# Side-chain replacements in a minibinder against triosephosphate isomerase

The starting design is a 69-residue minibinder that pairs two of its strands with strands of a gammaproteobacterial triosephosphate isomerase and lays a helix against a target helix. All structures and outcomes here come from computational prediction, not from experiment.

Target sequence, which may be only part of the enzyme: MRAKLVIANWKMNADKAMLAKLLAGYVAAIKPPVKAVACPPAPYLAQAQQQLDGTAIALGAQNVSQFEKGAYTGEVSLSMLQDLGCEYVILGHSERRSLFGEQDTDIAEKFVATIAAV

Starting binder: DEEVIVLDMDGVVRRARAGRGSVIAIPADGSDDAVSFPFDPRRPERYRETVLRYLRADPIIIVRLRPPQ

Structure prediction before any mutation:
Amino acid sequence: MRAKLVIANWKMNADKAMLAKLLAGYVAAIKPPVKAVACPPAPYLAQAQQQLDGTAIALGAQNVSQFEKGAYTGEVSLSMLQDLGCEYVILGHSERRSLFGEQDTDIAEKFVATIAAV
Amino acid sequence: DEEVIVLDMDGVVRRARAGRGSVIAIPADGSDDAVSFPFDPRRPERYRETVLRYLRADPIIIVRLRPPQ
């Protein structure tokens, strides 16, 4: 079986109990050569990191700010995601374009900021 | 290469084959030709124009913050 990378985008769906149950299911069910990335909403990344530590399931984020820190109330920076053990980040999801006005130039700046940390 | 699958929780699925680079751009039109390339992270601004070109196809972009071993 060839390698598969599954990016599981939870969108805006989580609570503490759901996170614990669904991640336990990923850990129990997902075997090589399949690799899965759980991408829960930002408020749940720390809990996910703790539960996934030592497992084969990777953690991902659904968004990131182009900015490193500062006067950007509500935003999450790349360094915060890395601190929480995220190994993947999703940029440019169509919902962000269509619902929140994210433009190609916004996505490009997030991309530039993100690859600087790789 | 590997098969990359983005599985949205509402059931929407995108898939493509991608190389081993740190960036995977999966076009909205269902093309199997994901873009994957190495880059110099010390000069990220050099890739702004490249990514703007790929963004014209409204891709979902996955960046690997840690390249595969």

Binder residues E3, I5, L7 and M9 form backbone hydrogen bonds along the target from A3 to N9, while binder I61, V63 and L65 pair with target L91, V89 and E87. The binder's helix, including R48, V51, L52 and L55, covers the target helix running from D104 to A116. Each mutant is compared with the baseline, the best design up to that point.

## P41→R

Binder P41 sits in a loop and only grazes target I115, A116 and V118. With arginine there, predicted affinity is essentially unchanged, and the baseline stays. The new residue rests on target V118 and hydrogen-bonds to its backbone, but contacts at the very end of the modelled chain may be worth little.

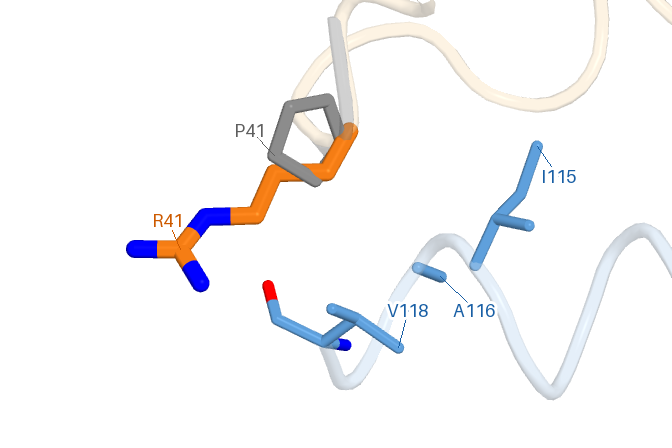
P41→R is shown with the old side chain in gray, the new one in orange and target I115, A116 and V118 in blue. These views use one predicted model apiece and draw its polar contacts as dashes; some don't hold up in repeat predictions, and the text doesn't count them.

## P59→E

Binder P59, in the fifth strand, makes only glancing contact with target G92 and R97. Glutamate brings a predicted loss. It forms no salt bridge with R97, and binder L52, L55 and I60 each give up some packing, which suggests that the replacement unsettles its surroundings.

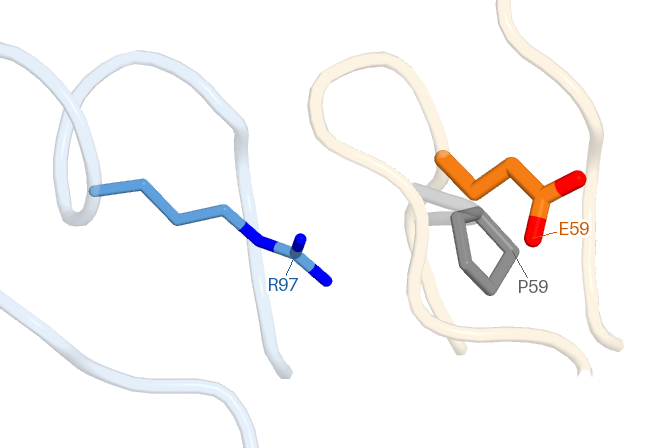
P59→E is shown beside target R97.

## P59→D

A shorter acid, aspartate, now replaces the same proline near target G92 and R97. Predicted affinity decreases. Binder A57 gains a backbone hydrogen bond to target R97, but binder D58 loses its salt bridge and L55 loses packing. A second negative charge directly beside D58 may be what makes both acids unfavorable.

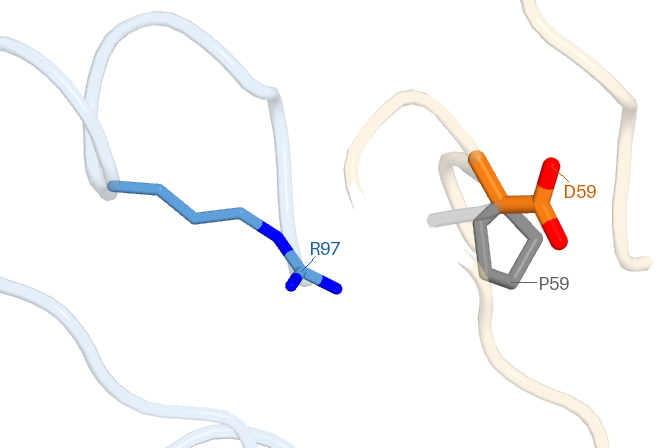
P59→D is shown beside target R97.

## I61→E

Binder I61, in the fifth strand, pairs its backbone with target L91 and lies against L91 and F111. Glutamate causes a large predicted loss, and the binder can no longer be placed reliably on the target. The likely cause is the cost of burying a charge among nonpolar side chains.

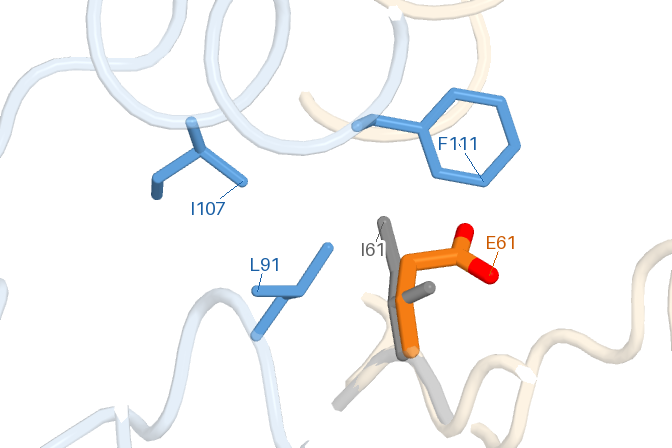
The site of I61→E is shown with target L91, I107 and F111.

## D58→L

Binder loop residue D58 forms a salt bridge with target R97, while also lying near the like charge of target D104. With leucine, predicted affinity decreases. The new side chain hardly reaches R97, so the salt bridge appears to be worth more than any relief from repulsion.

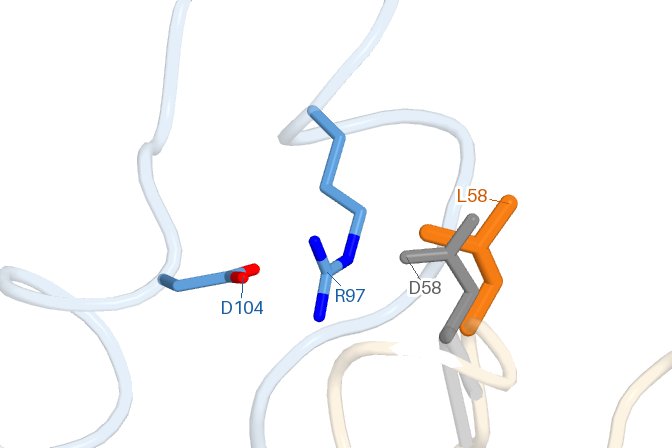
D58→L is shown with target R97 and D104.

## V51→L

From the binder's helix, V51 contacts target A108 and F111. Leucine leaves predicted affinity about level and is not kept. It touches the same two residues while packing elsewhere is both gained and lost, so the site seems to accept a larger side chain without rewarding it.

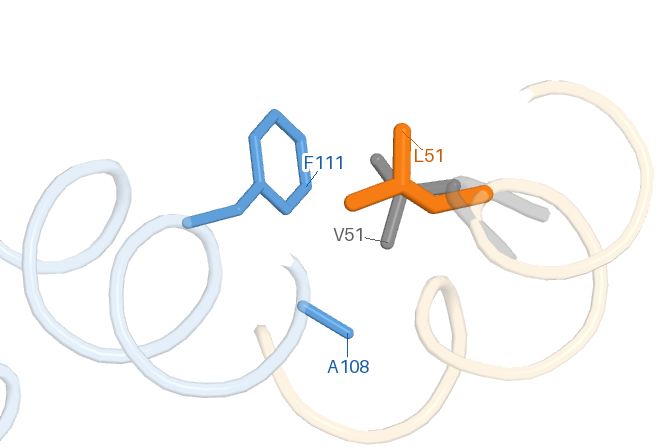
V51→L is shown with target A108 and F111.

## R48→N/L52→A/R56→M

All three replacements fall in the binder's helix. R48 forms a salt bridge with target E109 and touches V112, L52 covers target D104, T105 and A108, and R56 grazes target D104. The result is a large predicted loss, with no dependable model of the complex. Removing a charge pair and nonpolar bulk together plausibly undermines the helix contact, though no single replacement can be blamed.

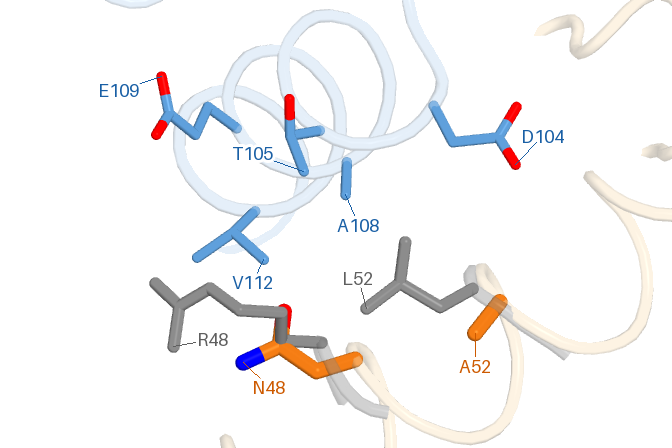
The sites of R48→N and L52→A are shown with target D104, T105, A108, E109 and V112.

## R48→L

Here binder R48, the partner of target E109 and V112, changes alone. Leucine gives a predicted loss. It contacts target A108, F111 and V112, but that packing apparently cannot replace the salt bridge. Farther away, binder D8 also loses its hydrogen bonds to target N9 and H93.

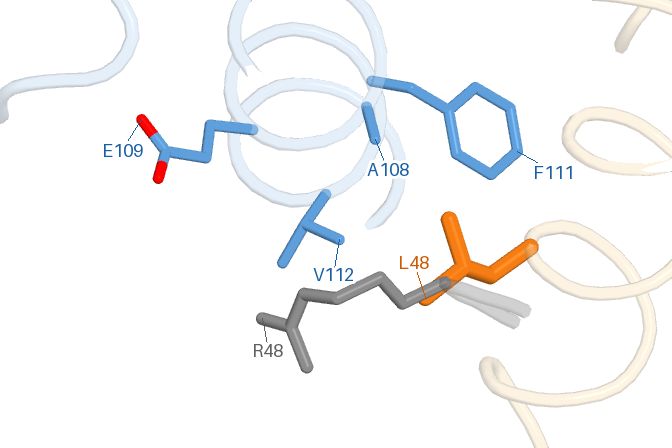
R48→L is shown with target A108, E109, F111 and V112.

## L7→A

Binder L7, in the first strand, meets target I7 and N9 through backbone hydrogen bonds. With alanine, predicted affinity increases, and this mutant becomes the baseline. The backbone bonds remain, and binder I5, V63 and L65 gain packing against target K4, L91 and V89, although binder D8 loses its hydrogen bonds. Perhaps the smaller side chain lets the strands settle more comfortably against the target.

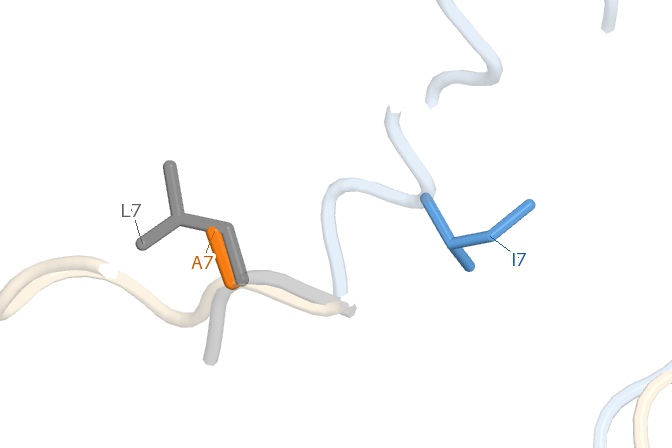
Binder replacement L7→A is shown beside target I7.

## A28→Q/F39→Y/P68→L

These replacements lie in binder loops. A28 and P68 have no consistent target contact, while F39 rests on target I115 and V118. Together they yield a predicted gain, and all three are carried forward.

Q28 lies against target H93 and S94, hydrogen-bonding to the backbones of G92 and S94 and to the S94 side chain. Y39 keeps the old packing, L68 stays clear of the target, and binder D8 recovers its hydrogen bonds. Glutamine's amide, both a donor and an acceptor, is a plausible source of the gain, but it is not tested alone.

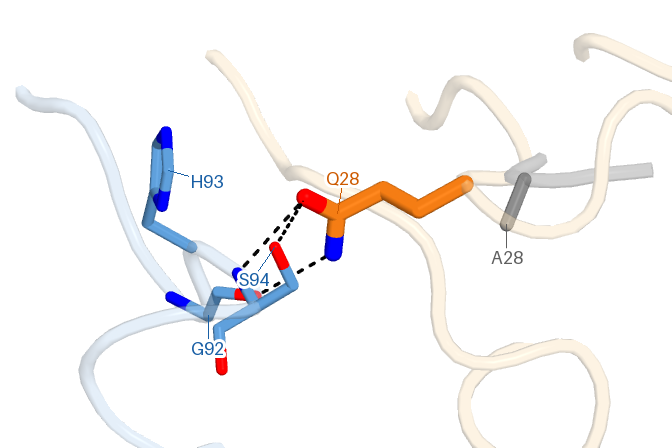
A28→Q is shown with target G92, H93 and S94.

## L55→R

Binder helix residue L55 nestles against target D104, I107 and A108. Arginine makes predicted affinity decrease sharply. It forms a salt bridge with D104 but no longer contacts I107 or A108, suggesting that nonpolar fit matters more here than a new charge pair.

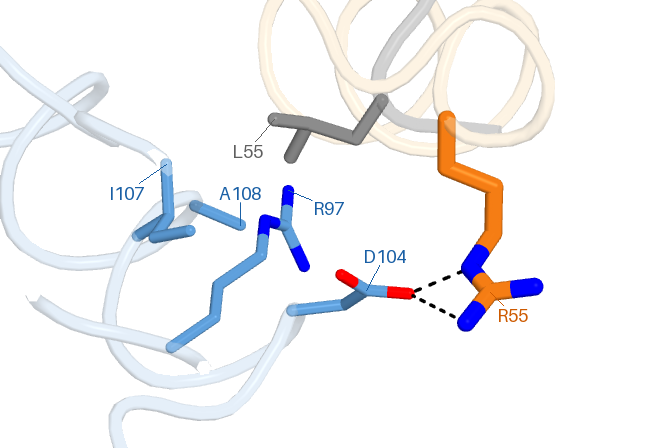
L55→R is shown with target R97, D104, I107 and A108.

## D58→E

This replacement keeps the charge of binder D58, the salt-bridge partner of target R97, and adds one methylene group. A large predicted loss follows. Glutamate still touches R97, but the salt bridge is gone, and binder Q28 loses contacts with target H93 and S94. The position seems to need aspartate's reach as well as its charge.

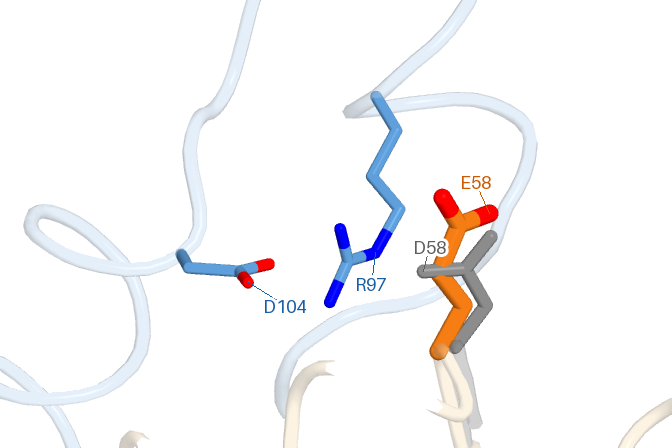
D58→E is shown with target R97 and D104.

## R64→F

Binder R64, in the fifth strand, lies against target Y88. Predicted affinity decreases with phenylalanine. The ring touches both E87 and Y88 on the target, but binder V63 loses target T114 and binder Q28 loses part of its network. Those changes elsewhere may outweigh the added local packing.

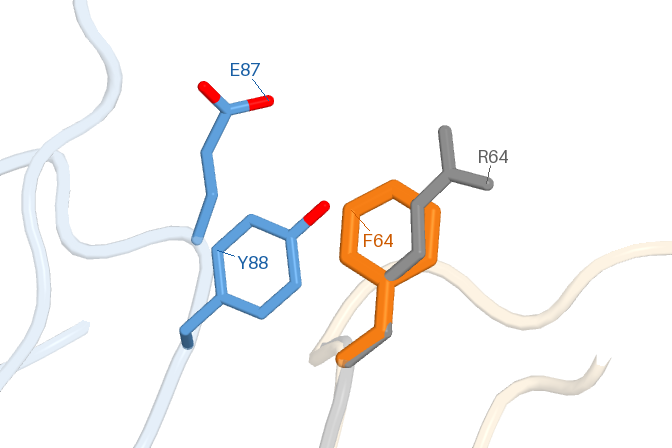
R64→F is shown with target E87 and Y88.

## A7→I/F37→Y/L65→A

Binder A7 pairs with target I7 and N9, and binder F37, in the fourth strand, touches target F111. Binder loop residue L65 contacts target L78 and the stretch from C86 to V89. The combination produces a large predicted loss.

The new isoleucine keeps the backbone bonds and adds contact with target V6. Y37 leaves F111, and A65 retains only its backbone bond to target E87. Lost packing at either site, or renewed bulk at binder position 7, could be responsible.

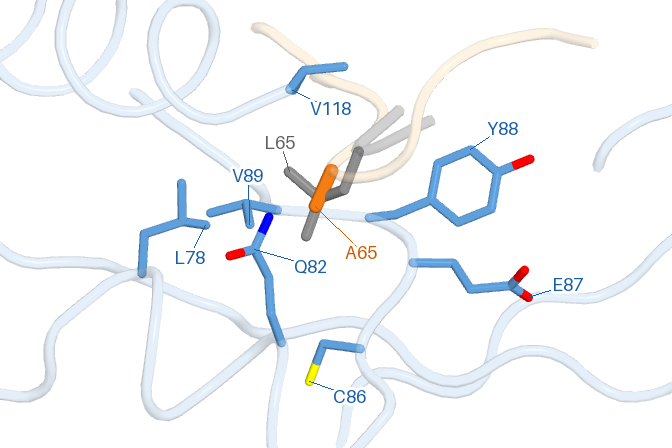
L65→A is shown with target L78, Q82, C86, E87, Y88, V89 and V118.

## R17→K

Binder R17, in the second strand, has no lasting contact with the target. Lysine makes no appreciable difference to predicted affinity, so the baseline stands. It sits near the like charge of target R2, but exchanging one positive residue for another at the periphery probably changes little.

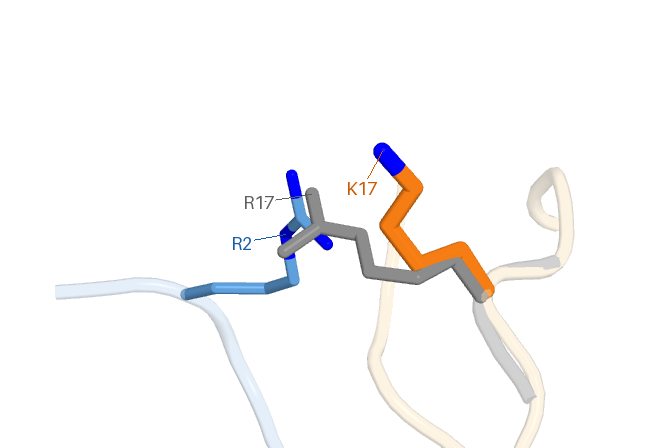
R17→K is shown beside target R2.

## R56→N

In the binder's helix, R56 only brushes target D104. Asparagine leads to a predicted loss. It brushes D104 too, while binder Y47 loses contact with target F111. The local contacts do not explain the result, although longer-range attraction between arginine and D104 might contribute.

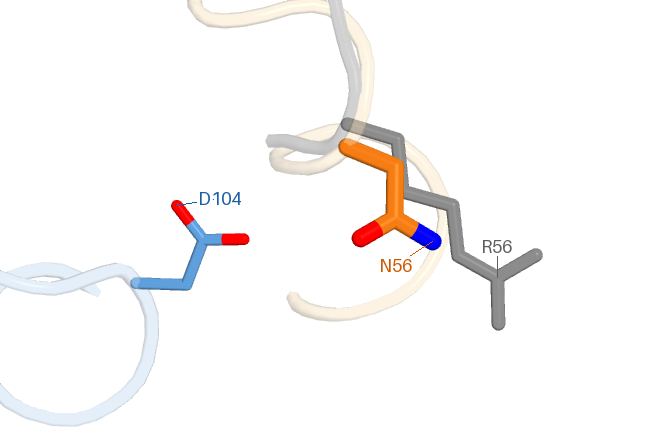
R56→N is shown beside target D104.

## V4→F/Y39→G/I61→F

Binder V4, in the first strand, touches target L5. Binder Y39 covers target I115 and V118, and binder I61 pairs with and lies against target L91. Predicted affinity decreases greatly in this mutant.

F4 keeps the L5 contact and F61 adds target I107 and F111, but G39 scarcely meets the target, and binder Q28 loses its bonds to the target backbone. Removing the ring at position 39 or crowding the strands with new rings could each be costly, and the effects cannot be separated.

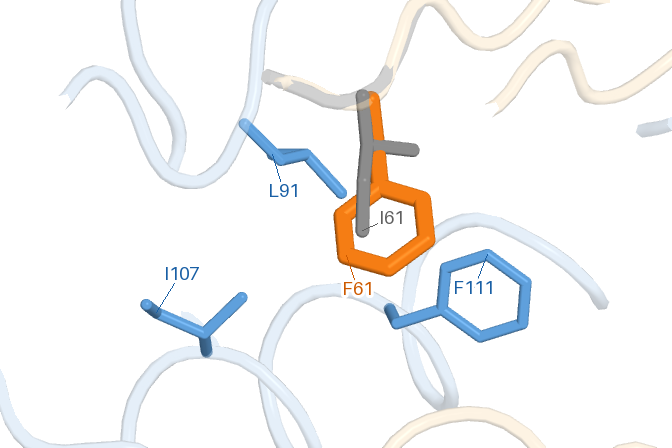
I61→F is shown with target L91, I107 and F111.

## P59→H

In the current baseline, binder P59 lightly touches target L91, G92 and R97. Histidine gives a predicted gain and joins the baseline. It has little target contact itself, but binder L55 gains a backbone hydrogen bond to target R97. Binder D58 keeps its salt bridge while no longer sitting close to target D104.

The benefit is probably indirect, through an adjustment of the neighboring loop. Since proline proves replaceable, the earlier losses here more likely reflect the acids that were introduced, though those were tried on a different baseline.

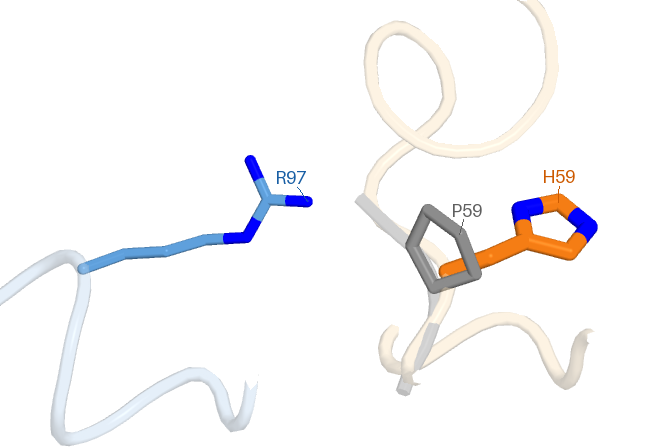
P59→H is shown beside target R97.

## L65→K

Binder L65 contacts target L78 and C86 through V89, with a backbone bond to E87. With lysine, predicted affinity holds steady, and the replacement is not adopted. K65 keeps the backbone bond, lies against target E87 and T114, and hydrogen-bonds to the T114 backbone. These contacts, with a new salt bridge between binder D1 and target R2, may offset the lost packing.

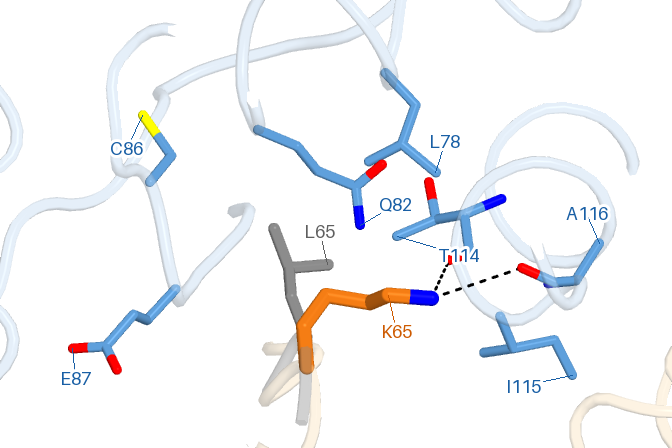
L65→K is shown with target L78, Q82, C86, E87, T114, I115 and A116.

## The final design and what the target favors

The best design carries L7→A/A28→Q/F39→Y/P59→H/P68→L. It shows a large predicted gain over the start, and its interface is modelled with confidence.

Final binder: DEEVIVADMDGVVRRARAGRGSVIAIPQDGSDDAVSFPYDPRRPERYRETVLRYLRADHIIIVRLRPLQ

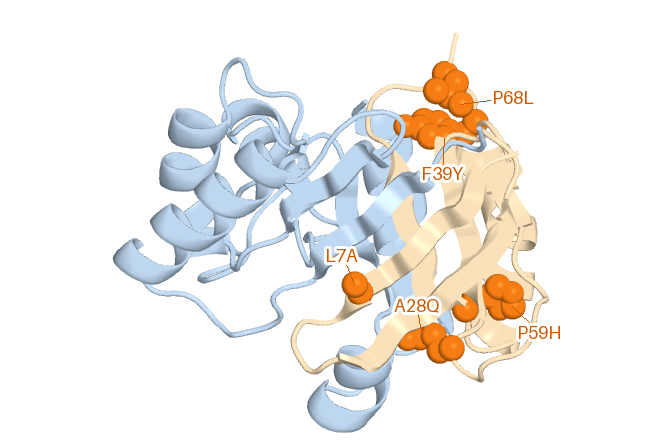
The final complex is shown with the target in pale blue, the binder in pale orange and the side chains that differ from the start as orange spheres.

The predictions favor a binder that pairs its backbone with target A3 to N9 and E87 to L91, then covers the target helix around I107, A108, F111 and I115 with nonpolar side chains. On the binder, that means isoleucine at 61, leucine at 55 and valine or leucine at 51. Leucine at 52 and aromatic rings at 37 and 39 also look useful, though that evidence comes from combined replacements. Position 7 does better with alanine than leucine, and position 65 accepts either leucine or lysine.

Around this core, the predictions favor binder R48 opposite target E109, binder D58 opposite target R97, and probably glutamine at 28 against target G92 to S94. They also prefer histidine at binder position 59 and the original arginines at 56 and 64. They disfavor an acid at 59 or 61, arginine at 55, and even a lengthening of D58 to glutamate. Extra contacts at the rim, as at binder position 41, bring no clear predicted gain.